The target is an SCP2 sterol-binding domain-containing protein from an Actinomycetota bacterium.

Target sequence: MADEVLFGTLDWLDMFVKLYNERPELQEALKDLDAKVGYEFTDRPDLVPKFVHMKEGVAVEHGEFSDPATMDYVIKANYETWKLMTMGELDPMNALMAGKVKVQGNMAALLKHADGFKQTFDVVSAIPTAFD

Starting nanobody, numbered sequentially rather than by an antibody scheme: QVQLVESGGGLVQAGGSLRLSCAASGFTYDPVILRWYRQAPGKEREWVAAIIGVVDATYYADSVKGRFTISRDNAKNTVYLQMNSLKPEDTAVYYCNVVAQTDDGEYINYWGQGTQVTVSA

Folding the sequences together gives this model.
């Protein structure tokens, strides 16, 4: 059995949150974000949307959600876009600007944290990820 | 009424430069993202460059990075695209796009009419 974790699963999110919370520099970069941030695959209804609740730089809660109204932000993209960003082959801000990523929520407020979110992809790259 | 009016397109030889302008007026809601798109004949419209309104950060498609520069003049409500080292594959209609967000969180996309850029060999 490979040690890889399937992308889009709770096991993957569990590992992300664990690794994120072990990195004080990322917590500093996102210290002012107090929000439930959802992550959704627009073309994969079998992958239930996931969220992370950020408070004072810490991921204090994570899980699945069904109602986007319970989130402060929902970041939406198709599976291939998420995969390419996860593999470091597509810059997340370029993906947003190109229209490959959509945001539900106050975009101006979220974009003030763009550098912090970009830095979290250092954690993403550290996860041994399998794709389907 | 929101108006986006592009100008500055034309015919130029490969290796040349053009500066596109997009004059914006009539906004009720502040722009969040200001972008340039282009559409070549028989191809899908594609993103070229963007500037984020709240922080003035700029972003570019890989195909134009290092050659094109987006900028804005807030006093004139104008967005620019400086295009240097032009190639025949840059030939397209260039569109200005502005994204704004209403008080209730809805996104509104505004589009200009487009301006033709033709790059000859």
């Amino acid at each position: 059995m490979a040690d890889e974790v399937l992308f889009g699963t709770l096991d993957w999110l569990d590992m992300f949150v664990k690794l994120y919370n072990e990195r004080p520099e990322l917590q500093e970069a996102l210290k002012d974000l107090d929000a439930k941030v959802g992550y959704e695959f627009t073309d994969r209804p079998d992958l239930v949307p996931k969220f992370v609740h950020m408070k004072e730089g810490v991921a204090v809660e994570h899980g699945e959600f069904s109602d986007p109204a319970t989130m402060d932000y929902v970041i939406k993209a198709n599976y291939e876009t998420w995969k390419l960003m996860t593999m470091g082959e597509l810059d997340p801000m370029n993906a947003l600007m190109a229209g490959k990523v959509k945001v539900q929520g106050n975009m101006a407020a979220l974009l003030k944290h763009a550098d912090g979110f970009k830095q979290t992809f250092d954690v993403v790259s550290a996860i041994p990820t399998a794709f389907d | 009424q929101v108006q986006l009016v592009e100008s500055g397109g034309g015919l130029v030889q490969a290796g040349g430069s053009l500066r596109l302008s997009c004059a914006a007026s009539g906004f009720t809601y502040d722009p969040v993202i200001l972008r340039w798109y282009r559409q070549a004949p028989g191809k899908e419209r594609e993103w070229v460059a963007a500037i984020i309104g709240v922080v003035d950060a700029t972003y570019y498609a890989d195909s134009v990075k290092g050659r094109f520069t987006i900028s804005r003049d807030n006093a004139k409500n104008t967005v620019y695209l400086q295009m240097n080292s032009l190639k025949p594959e840059d030939t397209a209609v260039y569109y200005c796009n502005v994204v704004a967000q209403t008080d209730d969180g809805e996104y509104i996309n505004y589009w200009g009419q487009g301006t033709q850029v033709t790059v000859s060999a």

Every structure described here, and every gain, loss or tie, is a computational estimate, not a measurement.

What do I33M and R35K do in the binder's CDR1, where I33 rests against target M97 and M107 and R35 hydrogen-bonds to the M97 backbone?

Prediction: Computed binding holds steady, and the starting design remains the baseline. M33 and K35 make the same contacts, probably because one stays hydrophobic and the other remains a long, positive hydrogen-bond donor.

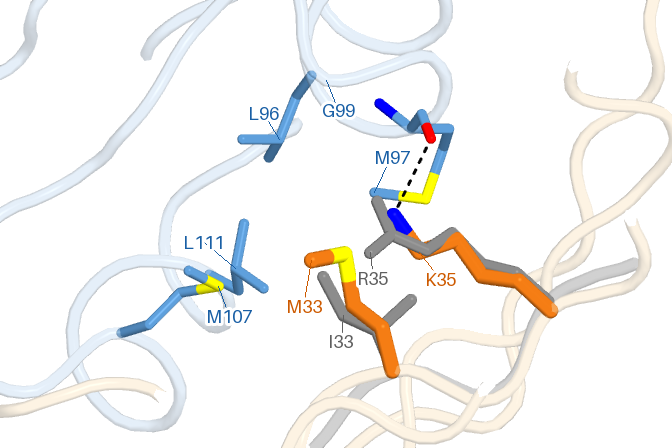
I33M and R35K near target M97 and M107, with old side chains in gray, new ones in orange and target residues in blue. Dashes in these pictures mark polar contacts in a single prediction; the discussion ignores those that don't recur across predictions.

Binder V32, also in CDR1, lies against target M107. How does V32Y fare?

Prediction: Computed binding goes down sharply, and the candidate cannot be placed reliably on the target. Tyrosine may be too bulky for this spot.

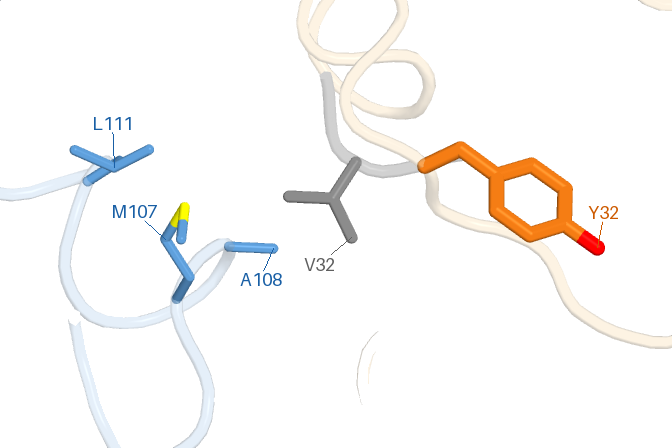
V32Y beside target M107, A108 and L111.

In CDR3, binder Y107 touches target V103 and M107 and hydrogen-bonds to the backbone of target V103 and G105, while binder N109 has no lasting contact. What follows from Y107L with N109E?

Prediction: The candidate ranks about level and is not kept. L107 retains only the M107 contact, E109 stays unengaged, and binder I33 loses M107. The tyrosine's hydrogen bonds seem dispensable in this pairing.

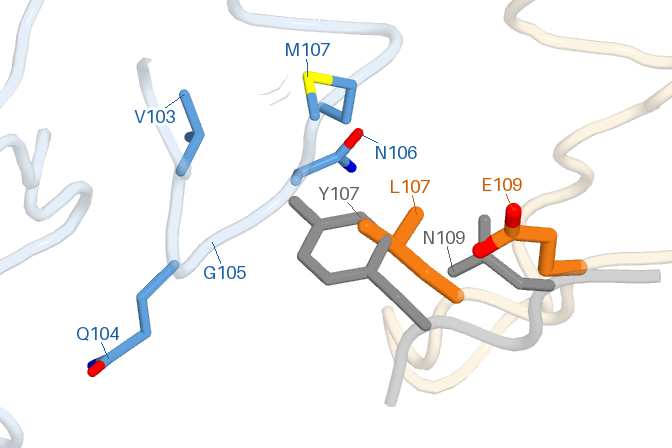
Y107L and N109E with the target stretch from V103 to M107.

What about V54T with Y59L in CDR2, where V54 grazes target A108 and Y59 lies against target M93 and M97?

Prediction: The pair is computed to be strongly unfavorable, leaving no dependable binding geometry. Losing the ring against the methionines is a plausible cause, but the two changes cannot be separated.

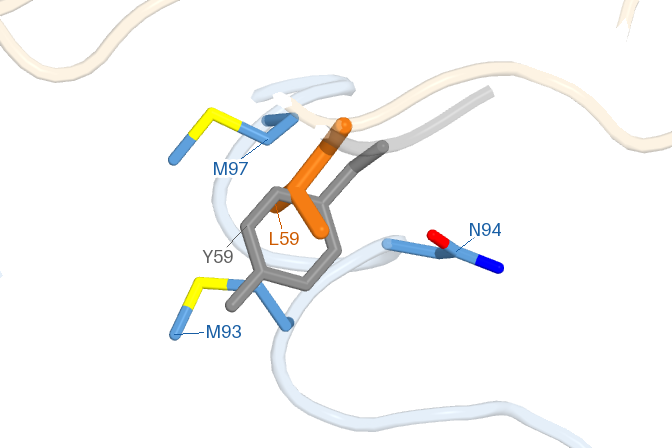
Y59L near target M93, N94 and M97.

How does Y107H compare, when the binder's tyrosine touches target V103 and M107 and bonds to the V103 and G105 backbone?

Prediction: Computed binding is essentially unchanged, so the baseline stands. H107 keeps the V103 hydrogen bond and the M107 contact, suggesting that a smaller polar ring is adequate.

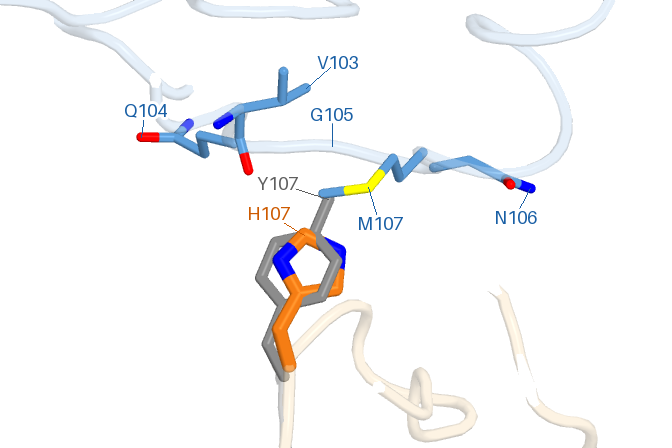
Y107H alongside target V103, G105 and M107.

Binder R35 bonds to the backbone of target M97, and I52 in CDR2 contacts target M97 and L111. What comes of R35T with I52P?

Prediction: The effect is computed to be neutral, and neither change is retained. T35 only brushes M97 and P52 only brushes L111, while binder I33, W47 and Y59 also shed contacts. Binder Y37 takes over the M97 backbone bond and V55 reaches target K112, which may compensate.

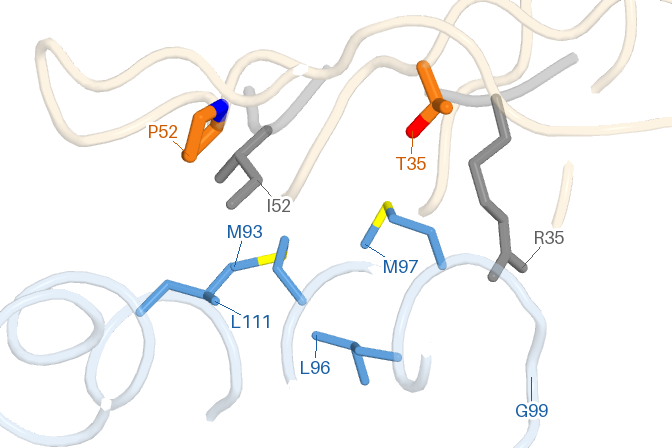
I52P and R35T around target M93, M97 and L111.

The binder's G105, in CDR3, has no stable contact with the target. What happens with G105Y?

Prediction: The modelled interface improves, and this candidate becomes the baseline. Y105 lies against the target's loop residues G105 and N106 and hydrogen-bonds to N106. This added reach probably outweighs binder Y107 losing its side-on contact with target V103.

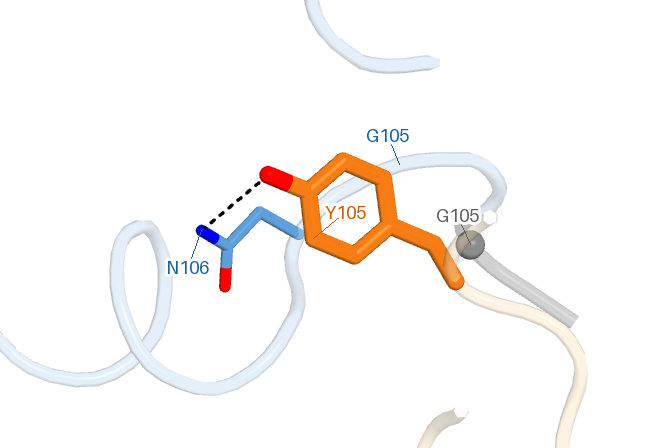
Binder G105Y next to target G105 and N106.

In this baseline, binder I33 touches target M97, M107 and L111, and binder Y105 engages target G105 and N106. Where do I33T and Y105V lead?

Prediction: They are predicted to impair binding severely, and no trustworthy complex emerges. Threonine brings polarity into a hydrophobic cluster and valine cannot bond to N106 through its side chain, so either could contribute.

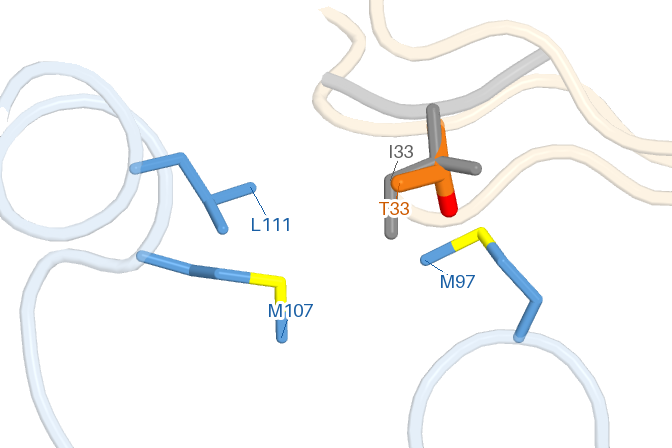
I33T facing target M97, M107 and L111.

What is the effect of R35D with Y59S, given that binder R35 bonds to the target's M97 backbone and Y59 covers M93 and M97?

Prediction: Computed binding goes down. D35 hardly reaches M97, and S59 touches only M93. Binder Y37 supplies the backbone bond and I52 shifts from M97 to M93, but I33 loses target M107 and W47 loses target A98. Thinner hydrophobic coverage may explain the decline.

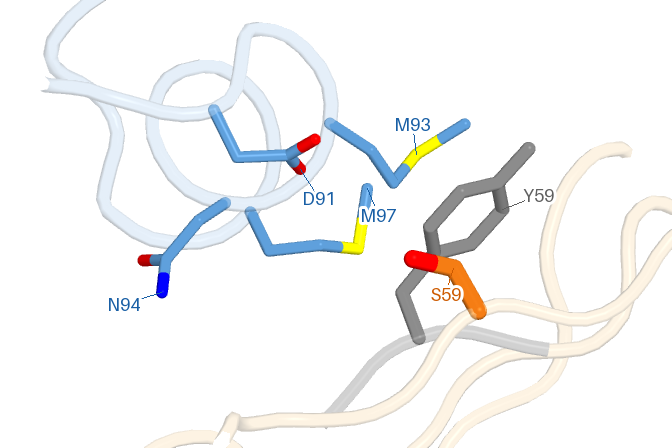
Y59S close to target M93, N94 and M97.

Binder V32 now contacts target M107 and A108, and binder Y105 holds target G105 and N106. How do V32I and Y105Q compare?

Prediction: The candidate ties with the baseline and is set aside. I32 touches only M107, and Q105 only target G105. Binder I33 loses M107, while binder Y107 regains target V103, perhaps offsetting the losses. The N106 bond is apparently not essential.

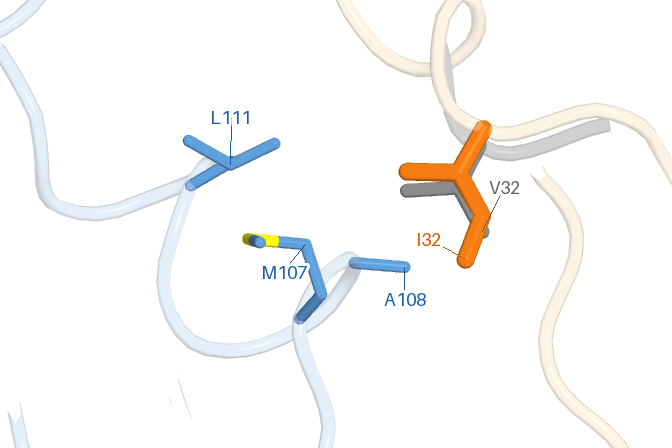
V32I with target M107, A108 and L111.

What if Y59L is combined with Q101Y? Binder Y59 sits on target M93 and M97, while Q101 in CDR3 touches target M107 and bonds to the backbone of target G105 and M107.

Prediction: The modelled interface deteriorates greatly, with no reliable placement. Y59L has now appeared in two such candidates, which casts suspicion on it, although replacing the glutamine's bonding amide with a bulky ring could also be costly.

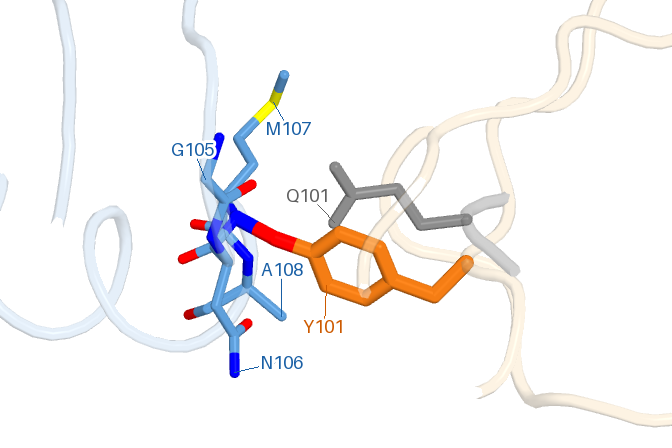
Q101Y by target G105, N106, M107 and A108.

How does R35D fare alongside Y59W, again altering the binder's bond to the target M97 backbone and its contact with M93 and M97?

Prediction: This candidate ranks worse. W59 keeps M93 but trades M97 for target A114 and K118, and D35 scarcely meets M97. Binder Y37 bonds to the M97 backbone and V55 meets target K112, yet binder W47, I52 and Y60 lose their links to target A98, M97 and N94, respectively. Reduced coverage of M97 may be responsible, with neither change isolated.

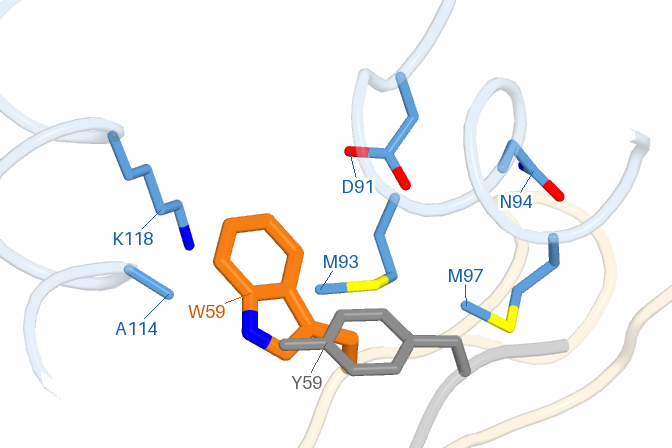
Y59W among target M93, M97, A114 and K118.

Binder V54 now rests against target A108 and K112, and V99 in CDR3 makes no consistent contact. What do V54E and V99I bring?

Prediction: Computed binding goes up, and both changes enter the baseline. E54 only skims K112 and I99 only skims target M107, while binder Y107 recovers target V103. Attraction between glutamate and lysine could help, but these light contacts do not fully explain the gain.

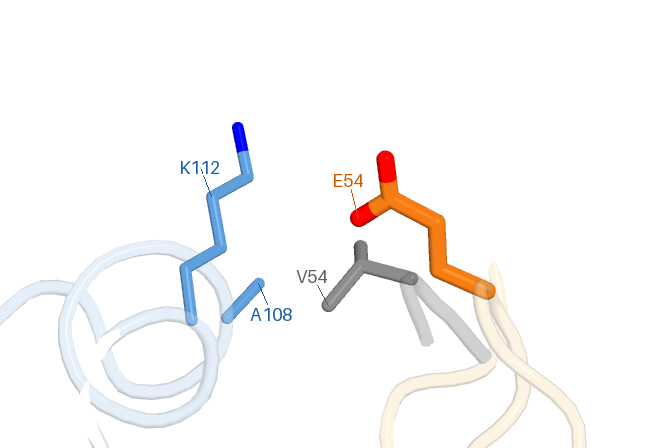
V54E near target A108 and K112.

What does Y59Q do alone, at the binder position that covers target M93 and M97?

Prediction: It is computed to be highly unfavorable. Q59 still touches both methionines, and the contact that disappears is elsewhere, binder Y105's hydrogen bond to target N106. The contacts hardly account for so large a drop, though a flexible amide may suit methionine less well than an aromatic face does.

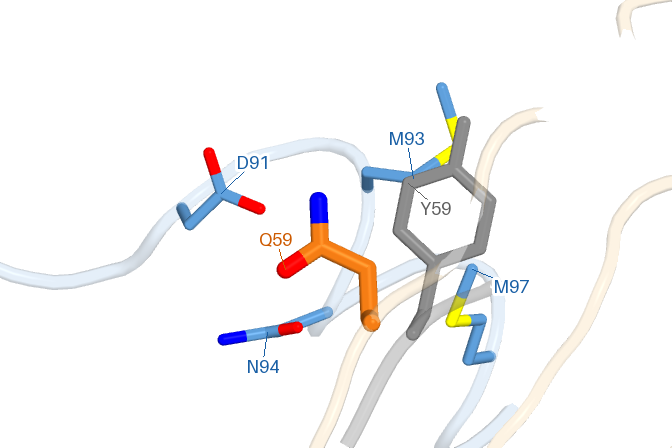
Y59Q beside target M93, N94 and M97.

In CDR2, binder I52 touches target M97 and L111, while D56 has no regular partner on the target. What results from I52V with D56G?

Prediction: The pair is predicted to improve binding and is carried forward. V52 keeps only L111, and G56 remains out of contact, so new contacts do not explain the result. A smaller side chain or a more flexible loop might let CDR2 settle more comfortably.

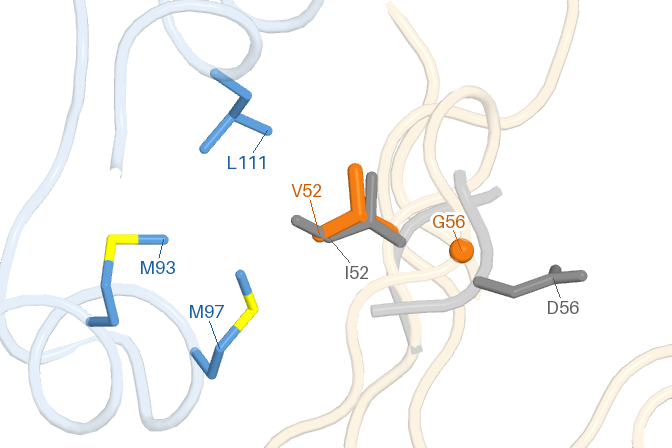
I52V and D56G with target M93, M97 and L111.

Binder Y105 lies on target G105 and N106 and hydrogen-bonds to N106. How does Y105T rank?

Prediction: It ranks worse, so the tyrosine stays. T105 makes no lasting contact, and binder Q101 no longer nestles against target M107, although binder Y107 gains a bond to the target G105 backbone. Threonine, like glycine, is probably too short to reach the loop.

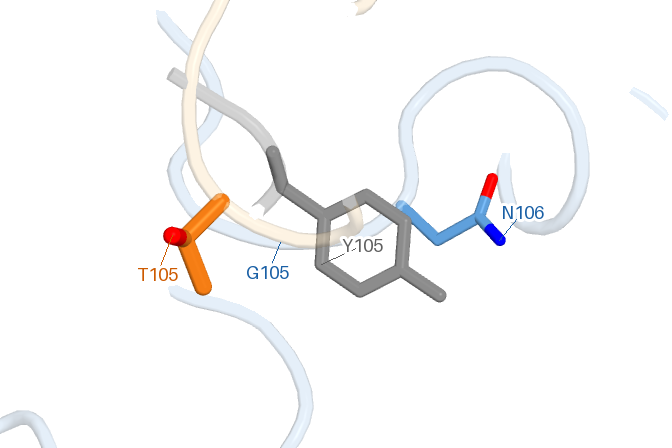
Binder Y105T next to target G105 and N106.

The best design overall carries I52V, V54E, D56G, V99I and G105Y. It ranks far better than the start, and its interface is modelled with confidence.

Final sequence: QVQLVESGGGLVQAGGSLRLSCAASGFTYDPVILRWYRQAPGKEREWVAAIVGEVGATYYADSVKGRFTISRDNAKNTVYLQMNSLKPEDTAVYYCNVIAQTDDYEYINYWGQGTQVTVSA

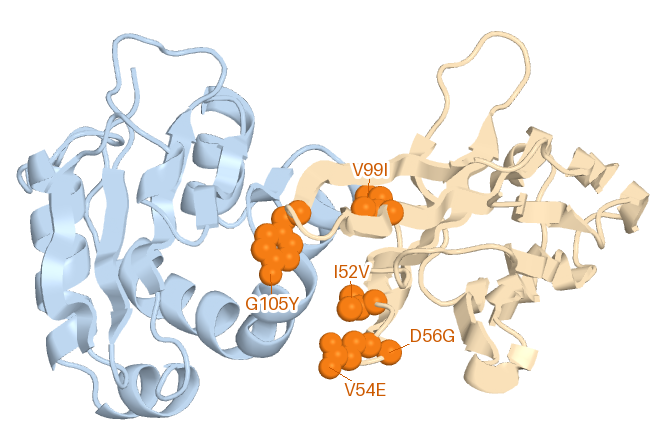
The final complex, with the target in pale blue, the binder in pale orange and the side chains that differ from the start as orange spheres.

The predictions favor hydrophobic coverage of the target's helical residues M93, M97, M107 and L111. Binder V32, I33, A50 and V52 provide compact nonpolar side chains, while framework W47 and CDR2 Y59 provide aromatic faces. Tyrosine looks especially valuable at 59: glutamine alone is strongly unfavorable, and every paired replacement also ranks worse.

Around this patch, the predictions favor polar partners for the target's backbone. Binder R35 bonds to target M97, Q101 to target G105 and M107, and Y107 to target V103, though positions 35 and 107 tolerate some alternatives. Binder position 105 does best with a side chain that reaches the target's G105 and N106 loop, with tyrosine the best supported. In the final model, binder E54 forms a salt bridge with target K112, although its benefit is never separated from that of V99I.

The predictions argue against tyrosine at binder position 32, replacing Y59, and a short side chain at 105. R35D, I33T and Q101Y also call for caution, but each appears only in combination, so its own cost is uncertain.